Client: The target is bacterial guanylate kinase: MERSKGAILVLSGPSGSGKSSLCKTLFKEIKNAYFSVSTTTRTPREGEIEGKHYHFVSKEKFLEGIEENFFLEWAEVHGNYYGTSKESVESALAQGKLVVFDIDIQGHRNIKESYPELTTSVFITTPTQQELRERLVLRGTDDKETIDLRVMHAYTEMKHIKEFDFVIVNRDLKESEKLLLSIARAALSKRILYDVESLVARWKSKETPKTPNSQ

The starting minibinder is: ELRRRLRRALERLGVEDPDELVEGAAAYLEARDPDPSDDEIFDFLFRLFSDDEDPFDDPYAYGRFRARYEARR

This is the structural model for those sequences.
């Protein structure tokens, strides 16, 4: 396979929709899937590793990055800065990776605006509001009033479903896993990810790759 | 007052037509903390919007949520 770029996959959807379980399966089955590593000015905690948990930088370096529009998104939290660098995402894309974002509606808009041709987005939900409620009850971590509020918030998220490229109605986890994997693999096959001129030239010469891209 | 503060916070977070959520959140807070600070409102919304059992253990998640809150949309 003569793919020259990676792709972006955005996952969004209400709390309780099964998104976390689907994401776990995605990373198990798609070997070149990559979760974006954030940049922070906070000093590392014990056990945190540069390039794995965060990119740790000075406040001065971070502020320079803000001025240079280096970040897709950034925030100040209790005197420390956190951000998602364009460079981090673009490095992973250059390596042919599937860069996965598990983010909310606004995060989806930001990514789609920044990378419209490379981004495939999936909204993951339950068949009904009642089924979402039942899953939150079964999770057992919230009282009834909190569950009511989460369900209300889920409705505000559902209003934005039309902004996404794909929808997974998670009725059966196994079927939803198959759908997500199919979408992820399709995202990695988009024409824009290929050096099509090189592909056509090789096709005409009848030369075949010795190690085909099998993911 | 609380409702006005909640509406502003939810609008900053990109919630369209937040009326029902404002009323539900206000009722919840009034029953437990009738005069919450702005930080207490923020922490409540962060927990409400999070998919994690203990969302405060991940400072990146907290920071991303704070950024959306401060974005002043």
């Amino acid at each position: 396979m003569e793919r020259s770029k990676g792709a972006i996959l955005v996952l969004s959807g209400p709390s309780g929709s099964g998104k976390s379980s689907l994401c776990k399966t995605l990373f198990k089955e798609i070997k070149n899937a990559y979760f974006s590593v954030s940049t922070t000015t906070r000093t590392p905690r014990e056990g945190e590793i540069e390039g794995k948990h965060y990119h740790f930088v000075s406040k001065e370096k971070f502020l320079e990055g803000i001025e240079e529009n280096f970040f897709l998104e950034w925030a100040e939290v209790h005197g420390n800065y956190y951000g998602t660098s364009k460079e981090s995402v673009e490095s992973a894309l250059a390596q042919g990776k599937l860069v996965v974002f598990d983010i909310d509606i606004q995060g989806h808009r930001n990514i789609k605006e920044s990378y419209p041709e490379l981004t495939t987005s999936v909204f993951i939900t339950t068949p009904t509001q009642q089924e979402l409620r039942e899953r939150l009850v079964l999770r057992g971590t919230d009282d009834k009033e909190t569950i009511d509020l989460r369900v209300m918030h889920a409705y505000t998220e559902m209003k934005h479903i039309k902004e996404f490229d794909f929808v997974i109605v998670n009725r059966d986890l196994k079927e939803s896993e198959k759908l997500l994997l199919s979408i992820a693999r399709a995202a990695l096959s988009k024409r824009i990810l290929y050096d099509v001129e090189s592909l056509v030239a090789r096709w005409k010469s009848k030369e075949t790759p010795k190690t085909p891209n099998s993911q | 007052e609380l409702r006005r503060r909640l509406r502003r916070a939810l609008e900053r977070l990109g919630v369209e037509d937040p009326d029902e959520l404002v009323e539900g959140a206000a009722a919840y807070l009034e029953a437990r903390d009738p005069d919450p600070s702005d930080d207490e409102i923020f922490d409540f919304l962060f927990r409400l919007f999070s998919d994690d059992e203990d969302p405060f253990d991940d400072p990146y998640a907290y920071g991303r949520f704070r950024a959306r809150y401060e974005a002043r949309r």

Consultant: All structures and binding changes here are computed predictions, not lab measurements.

Client: Binder Phe56, in a loop, has no steady target contact. How would a version with F56E compare?

Consultant: Its predicted affinity is higher, making it the current lead. Glu56 forms a salt bridge with target Arg45, and the pose shifts, pairing binder Asp51 and Asp52 with target Arg150. These charge matches probably help.

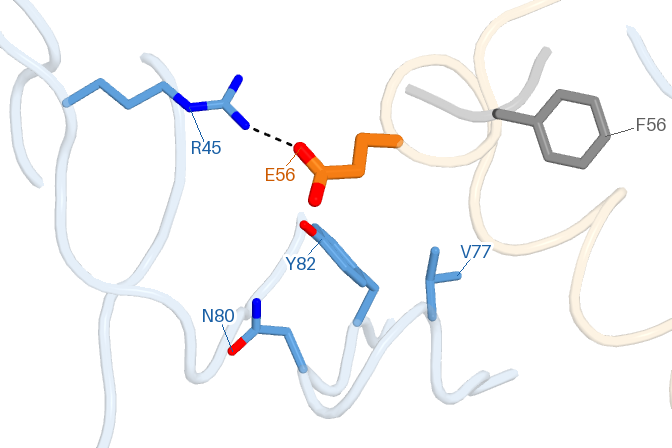
F56E near target Arg45 and Tyr82, with the old side chain gray (overlaid on the new pose), the new orange and target residues blue. Only one of the repeated predictions is pictured each time, with dashes for its possible hydrogen bonds; a bond that most other predictions lack is treated as absent in the text.

Client: Ala61, in the binder's fourth helix, grazes target Asp104. Is A61R worth keeping?

Consultant: Yes, predicted binding improves, so it stays. Arg61 reaches Asp104 for a salt bridge, which seems to outweigh the like charge of target Lys19 nearby.

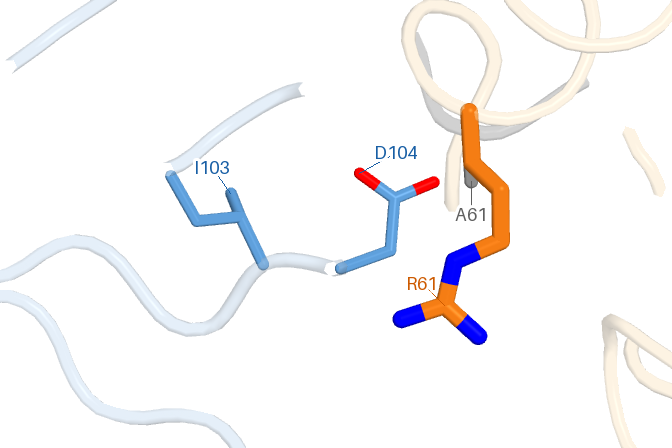
A61R beside target Ile103 and Asp104.

Client: Gly24, in the second helix, brushes target Leu149 and Met152. What would you anticipate from G24A?

Consultant: A predicted decline. Ala24 rests against Met152, but the pose shifts and binder Tyr60 loses its hydrogen bond to target Ser38. Even a methyl group may crowd this spot.

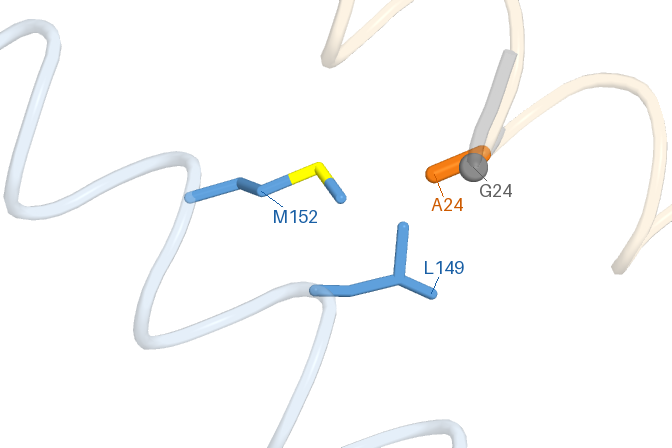
G24A beside target Leu149 and Met152.

Client: Binder Arg64 forms salt bridges with target Glu73 and Asp104. Is the R64Q variant a weaker or stronger partner?

Consultant: Weaker, as modelled. Neutral Gln64 gives up both bridges and lies against target Ile103. The pose also moves, separating binder Asp51 from target Arg150, so the cost may not be purely local.

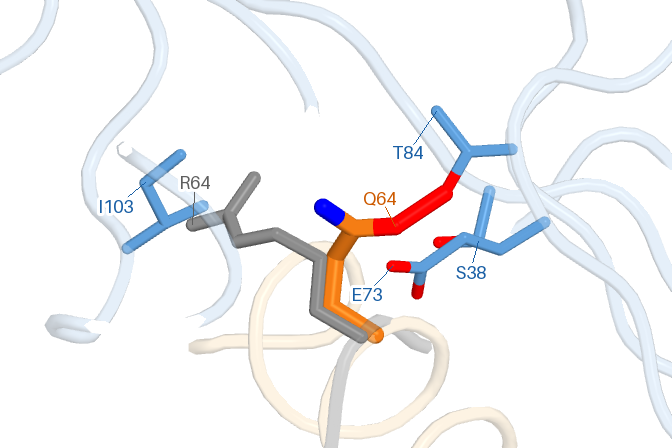
R64Q near target Glu73 and Ile103, with the old binder overlaid on the new pose.

Client: Binder Val22 has no steady contact, Pro55 skims target Val77 and His78, and Tyr60 hydrogen-bonds to target Ser38 and Thr84. Would V22A, P55W and Y60I together leave binding unaffected?

Consultant: No, predicted binding rises, and all three enter the current lead. Trp55 covers target Val77, His78 and Tyr82. Ile60 gives up the hydrogen bonds but still meets target Tyr82 and Gly83, while Ala22 stays clear. Burying the tryptophan ring plausibly helps, though no substitution is tested alone.

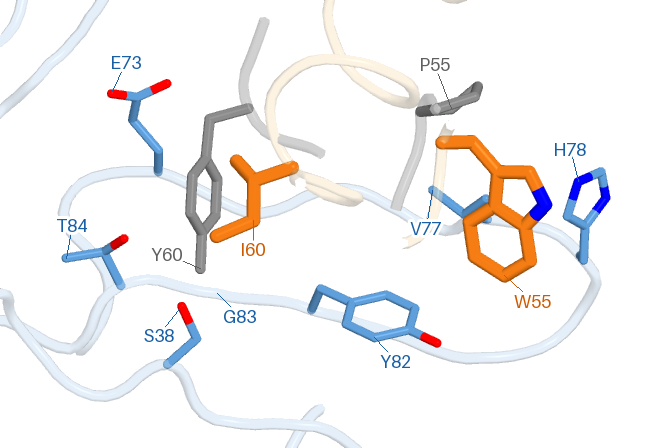
P55W and Y60I near target Val77, His78, Tyr82 and Gly83.

Client: Binder Arg61 now only brushes target Asp102, Ile103 and Asp104. How would reverting it with R61A compare?

Consultant: Lower affinity is predicted. Ala61 makes no steady contact. Positive charge near those aspartates may help even without a lasting salt bridge.

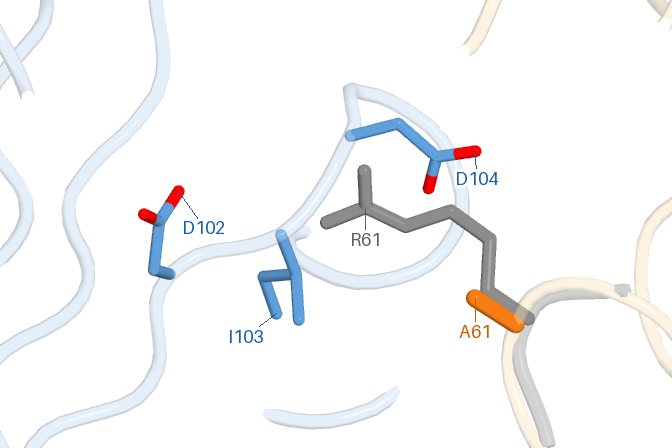
R61A near target Asp102, Ile103 and Asp104.

Client: Arg47, in the third helix, lightly touches target Arg150. Is R47Y worth adopting?

Consultant: No, predicted binding declines. Tyr47 hydrogen-bonds to target Asp142 and Arg150, while binder Asp52 loses its bridge to Arg150. The contacts don't clearly explain the drop.

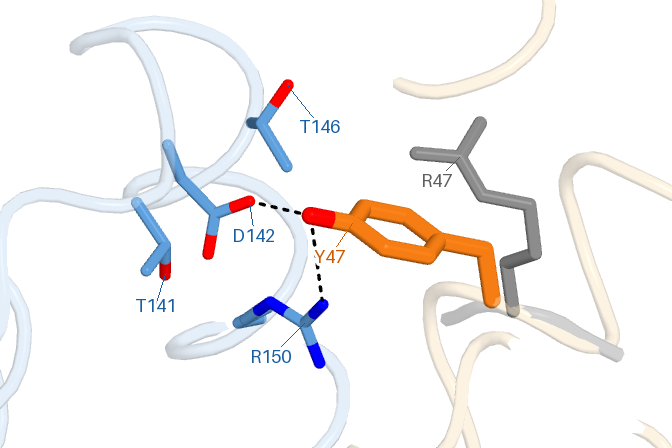
R47Y beside target Asp142 and Arg150.

Client: Binder Gly14 grazes target His160, and Arg32 pairs with target Asp143. What would you expect from G14L with R32D?

Consultant: A decline, by prediction. Leu14 reaches target Gln106, but Asp32 loses the salt bridge. An acid near target Asp143 and Glu145 is probably unwelcome, though replacing the loop glycine could also hurt.

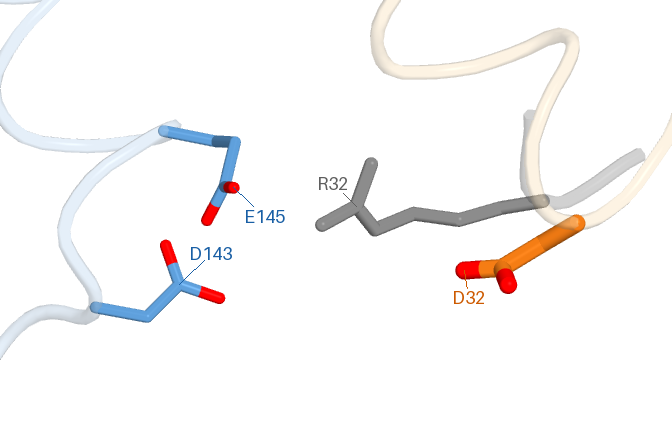
R32D near target Asp143 and Glu145.

Client: Binder Ala25 just reaches target Leu149. Asp52 pairs with target Arg150 but sits near the like-charged Asp142. Do A25I and D52K make a weaker or stronger partner?

Consultant: Stronger, the predictions suggest, and both join the current lead. Ile25 nestles against Leu149, and Lys52 has no steady contact. The backbones of binder Arg47 and Leu48 regain hydrogen bonds to Arg150. Fuller hydrophobic contact, less repulsion or both could be responsible.

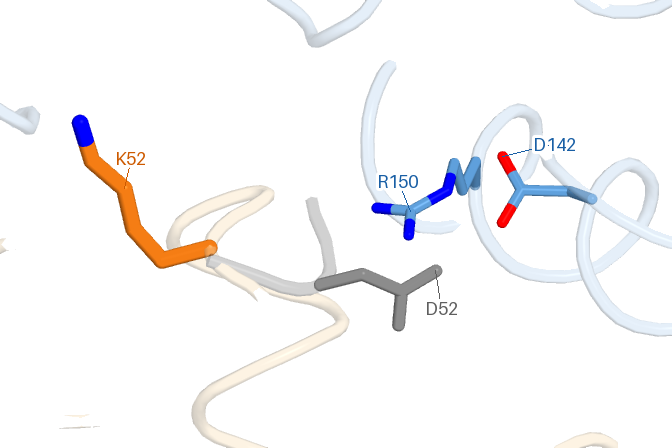
D52K near target Asp142 and Arg150.

Client: Arg8, in the first helix, has no steady target contact. Would R8S leave binding unaffected?

Consultant: Essentially yes, as computed. Ser8 is also away from the interface. The current lead stands.

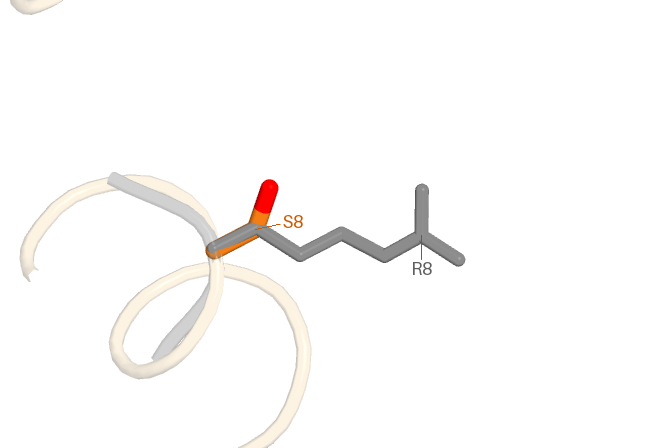
R8S, with no target residue close enough to draw.

Client: Ile41, in the third helix, also lacks steady contact. How would an I41V version compare?

Consultant: Predicted affinity is comparable, and it isn't adopted. Val41 stays off the target, and binder Glu16 loses its backbone hydrogen bond to target Lys159 at little apparent cost.

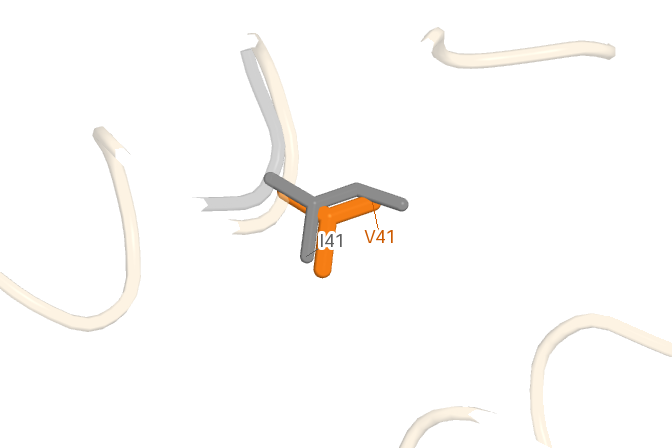
I41V, with no target residue close enough to draw.

Client: Binder Glu16 contacts target Lys159 and His160, Arg47's backbone bonds to target Arg150, and Pro59 rests on target Tyr82. Are E16D, R47H and P59W worth keeping together?

Consultant: No, predicted binding falls sharply. Asp16 hardly reaches its partners, His47 bonds to target Asp142 and Arg150, and Trp59 spreads across target Ser38, Glu73, Trp74 and Tyr82. Meanwhile, binder Leu48 and Asp51 lose hold of Arg150. The bulky ring may disturb the fit, but the blame can't be separated.

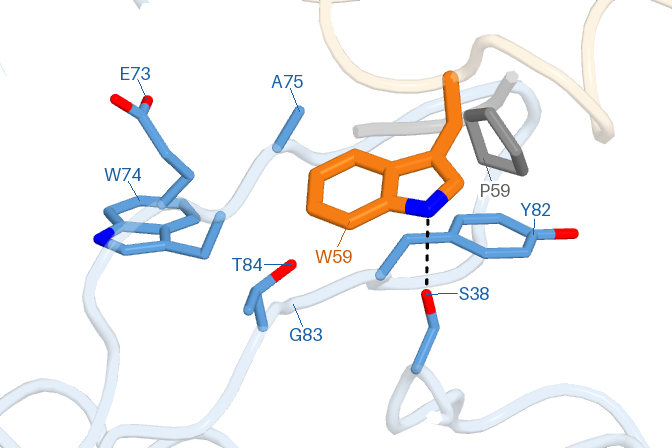
P59W among target Ser38, Glu73, Trp74 and Tyr82.

Client: Binder Arg64 now bridges only to target Glu73. What would you anticipate from R64Q on the current lead?

Consultant: Essentially no predicted change, so Arg64 stays. Gln64 hydrogen-bonds to target Trp74's backbone, and binder Arg61 regains its bridge to target Asp104. That compensation may explain the difference from the earlier round.

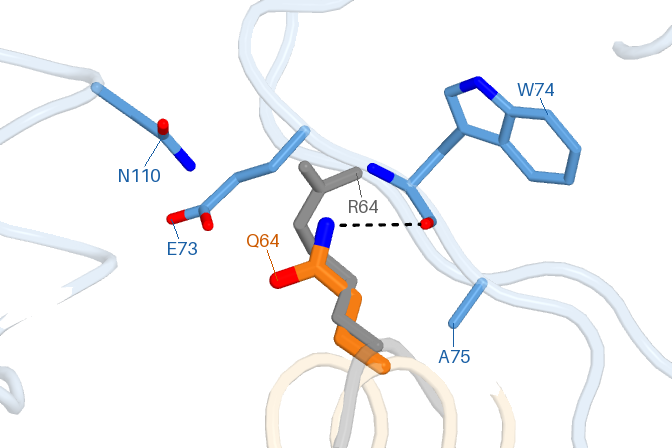
R64Q near target Glu73 and Trp74.

Client: Binder Asp33, in a loop, has no steady contact, and Arg64 still holds target Glu73. Is D33G with R64Q weaker or stronger?

Consultant: Neither, in the predictions, so the pair is set aside. Gly33 makes no steady contact and Gln64 behaves as in the previous round, suggesting that Asp33 matters little.

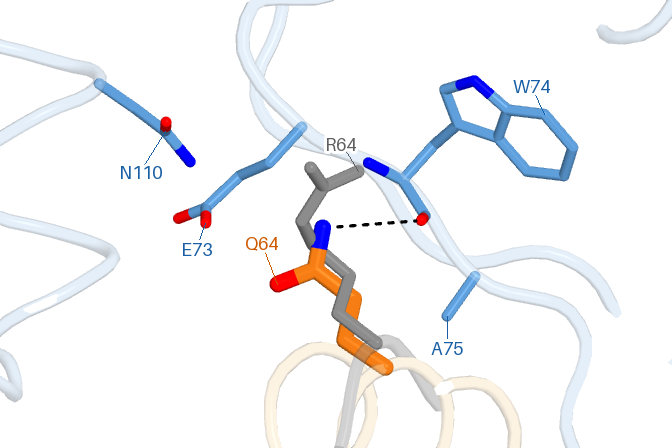
R64Q, from the variant with D33G, near target Glu73 and Trp74.

Client: Binder Phe49 lies against target His153, while Glu56 and Arg64 pair with target Arg45 and Glu73. Would F49W, E56T and R64K leave binding unaffected?

Consultant: No, it is predicted to drop. Trp49 still meets His153, but Lys64 touches Glu73 without a salt bridge, and Thr56 loses Arg45. That last loss is my main suspect given the first round, though it isn't isolated here.

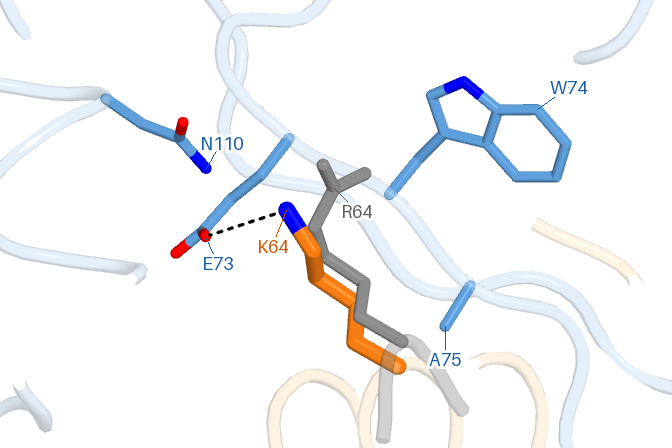
R64K near target Glu73 and Trp74.

Client: Binder Ile25 and Leu48 both touch target Leu149, Leu48 also holds target Arg150, and Arg61 bonds to target Asp102's backbone. How would I25L, L48Q and R61L compare?

Consultant: Predicted affinity is far lower. Leu25 keeps its contact with Leu149, polar Gln48 sits against it while bonding to Arg150, and Leu61 puts a hydrocarbon beside target Asp104. The latter two look chemically mismatched, though neither is tested alone.

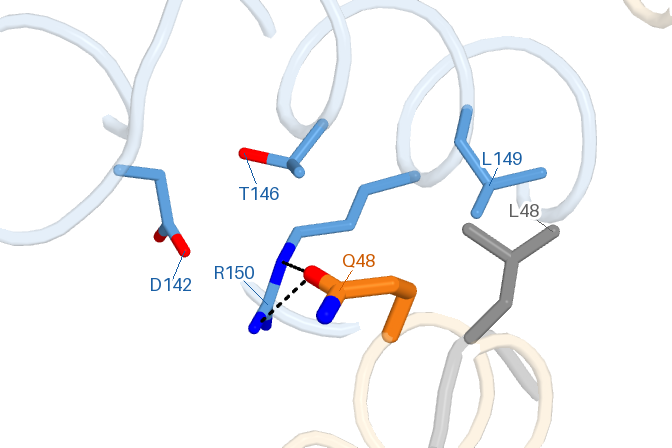
L48Q near target Thr146, Leu149 and Arg150.

Client: Which design is best overall?

Consultant: The current lead, with V22A, A25I, D52K, P55W, F56E, Y60I and A61R. It has a confidently modelled interface and is predicted to bind far better than the start: ELRRRLRRALERLGVEDPDELAEGIAAYLEARDPDPSDDEIFDFLFRLFSDKEDWEDDPIRYGRFRARYEARR

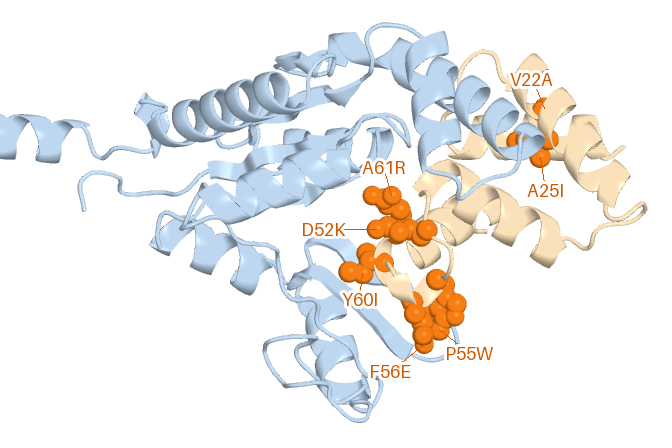
The final complex, with the target pale blue, the binder pale orange and substituted side chains as orange spheres.

Client: What does this target want from a binder?

Consultant: The predictions favor two hydrophobic patches. Binder Leu21, Ile25, Tyr28, Phe44, Leu48 and Phe49 cover target Leu149, Met152 and His153, with glycine preferred at 24. Binder Trp55, Pro59, Ile60 and Tyr62 cover target Val77, His78 and Tyr82.

Around those patches, they favor complementary charge. Binder Glu56 faces target Arg45, Asp51 faces Arg139 and Arg150, and Asp17 faces Lys159. Binder Arg32 faces target Asp143 and Glu145, while Arg61 and Arg68 lie near target Asp104. Position 64 accepts glutamine only in some backgrounds.

They argue against alanine at 24 or 61 and tyrosine at 47. From combined substitutions, they more tentatively discourage an acid at 32, a polar group at 48, threonine at 56, bulk at 59 and leucine at 61. Extra contacts alone do not ensure better predicted binding.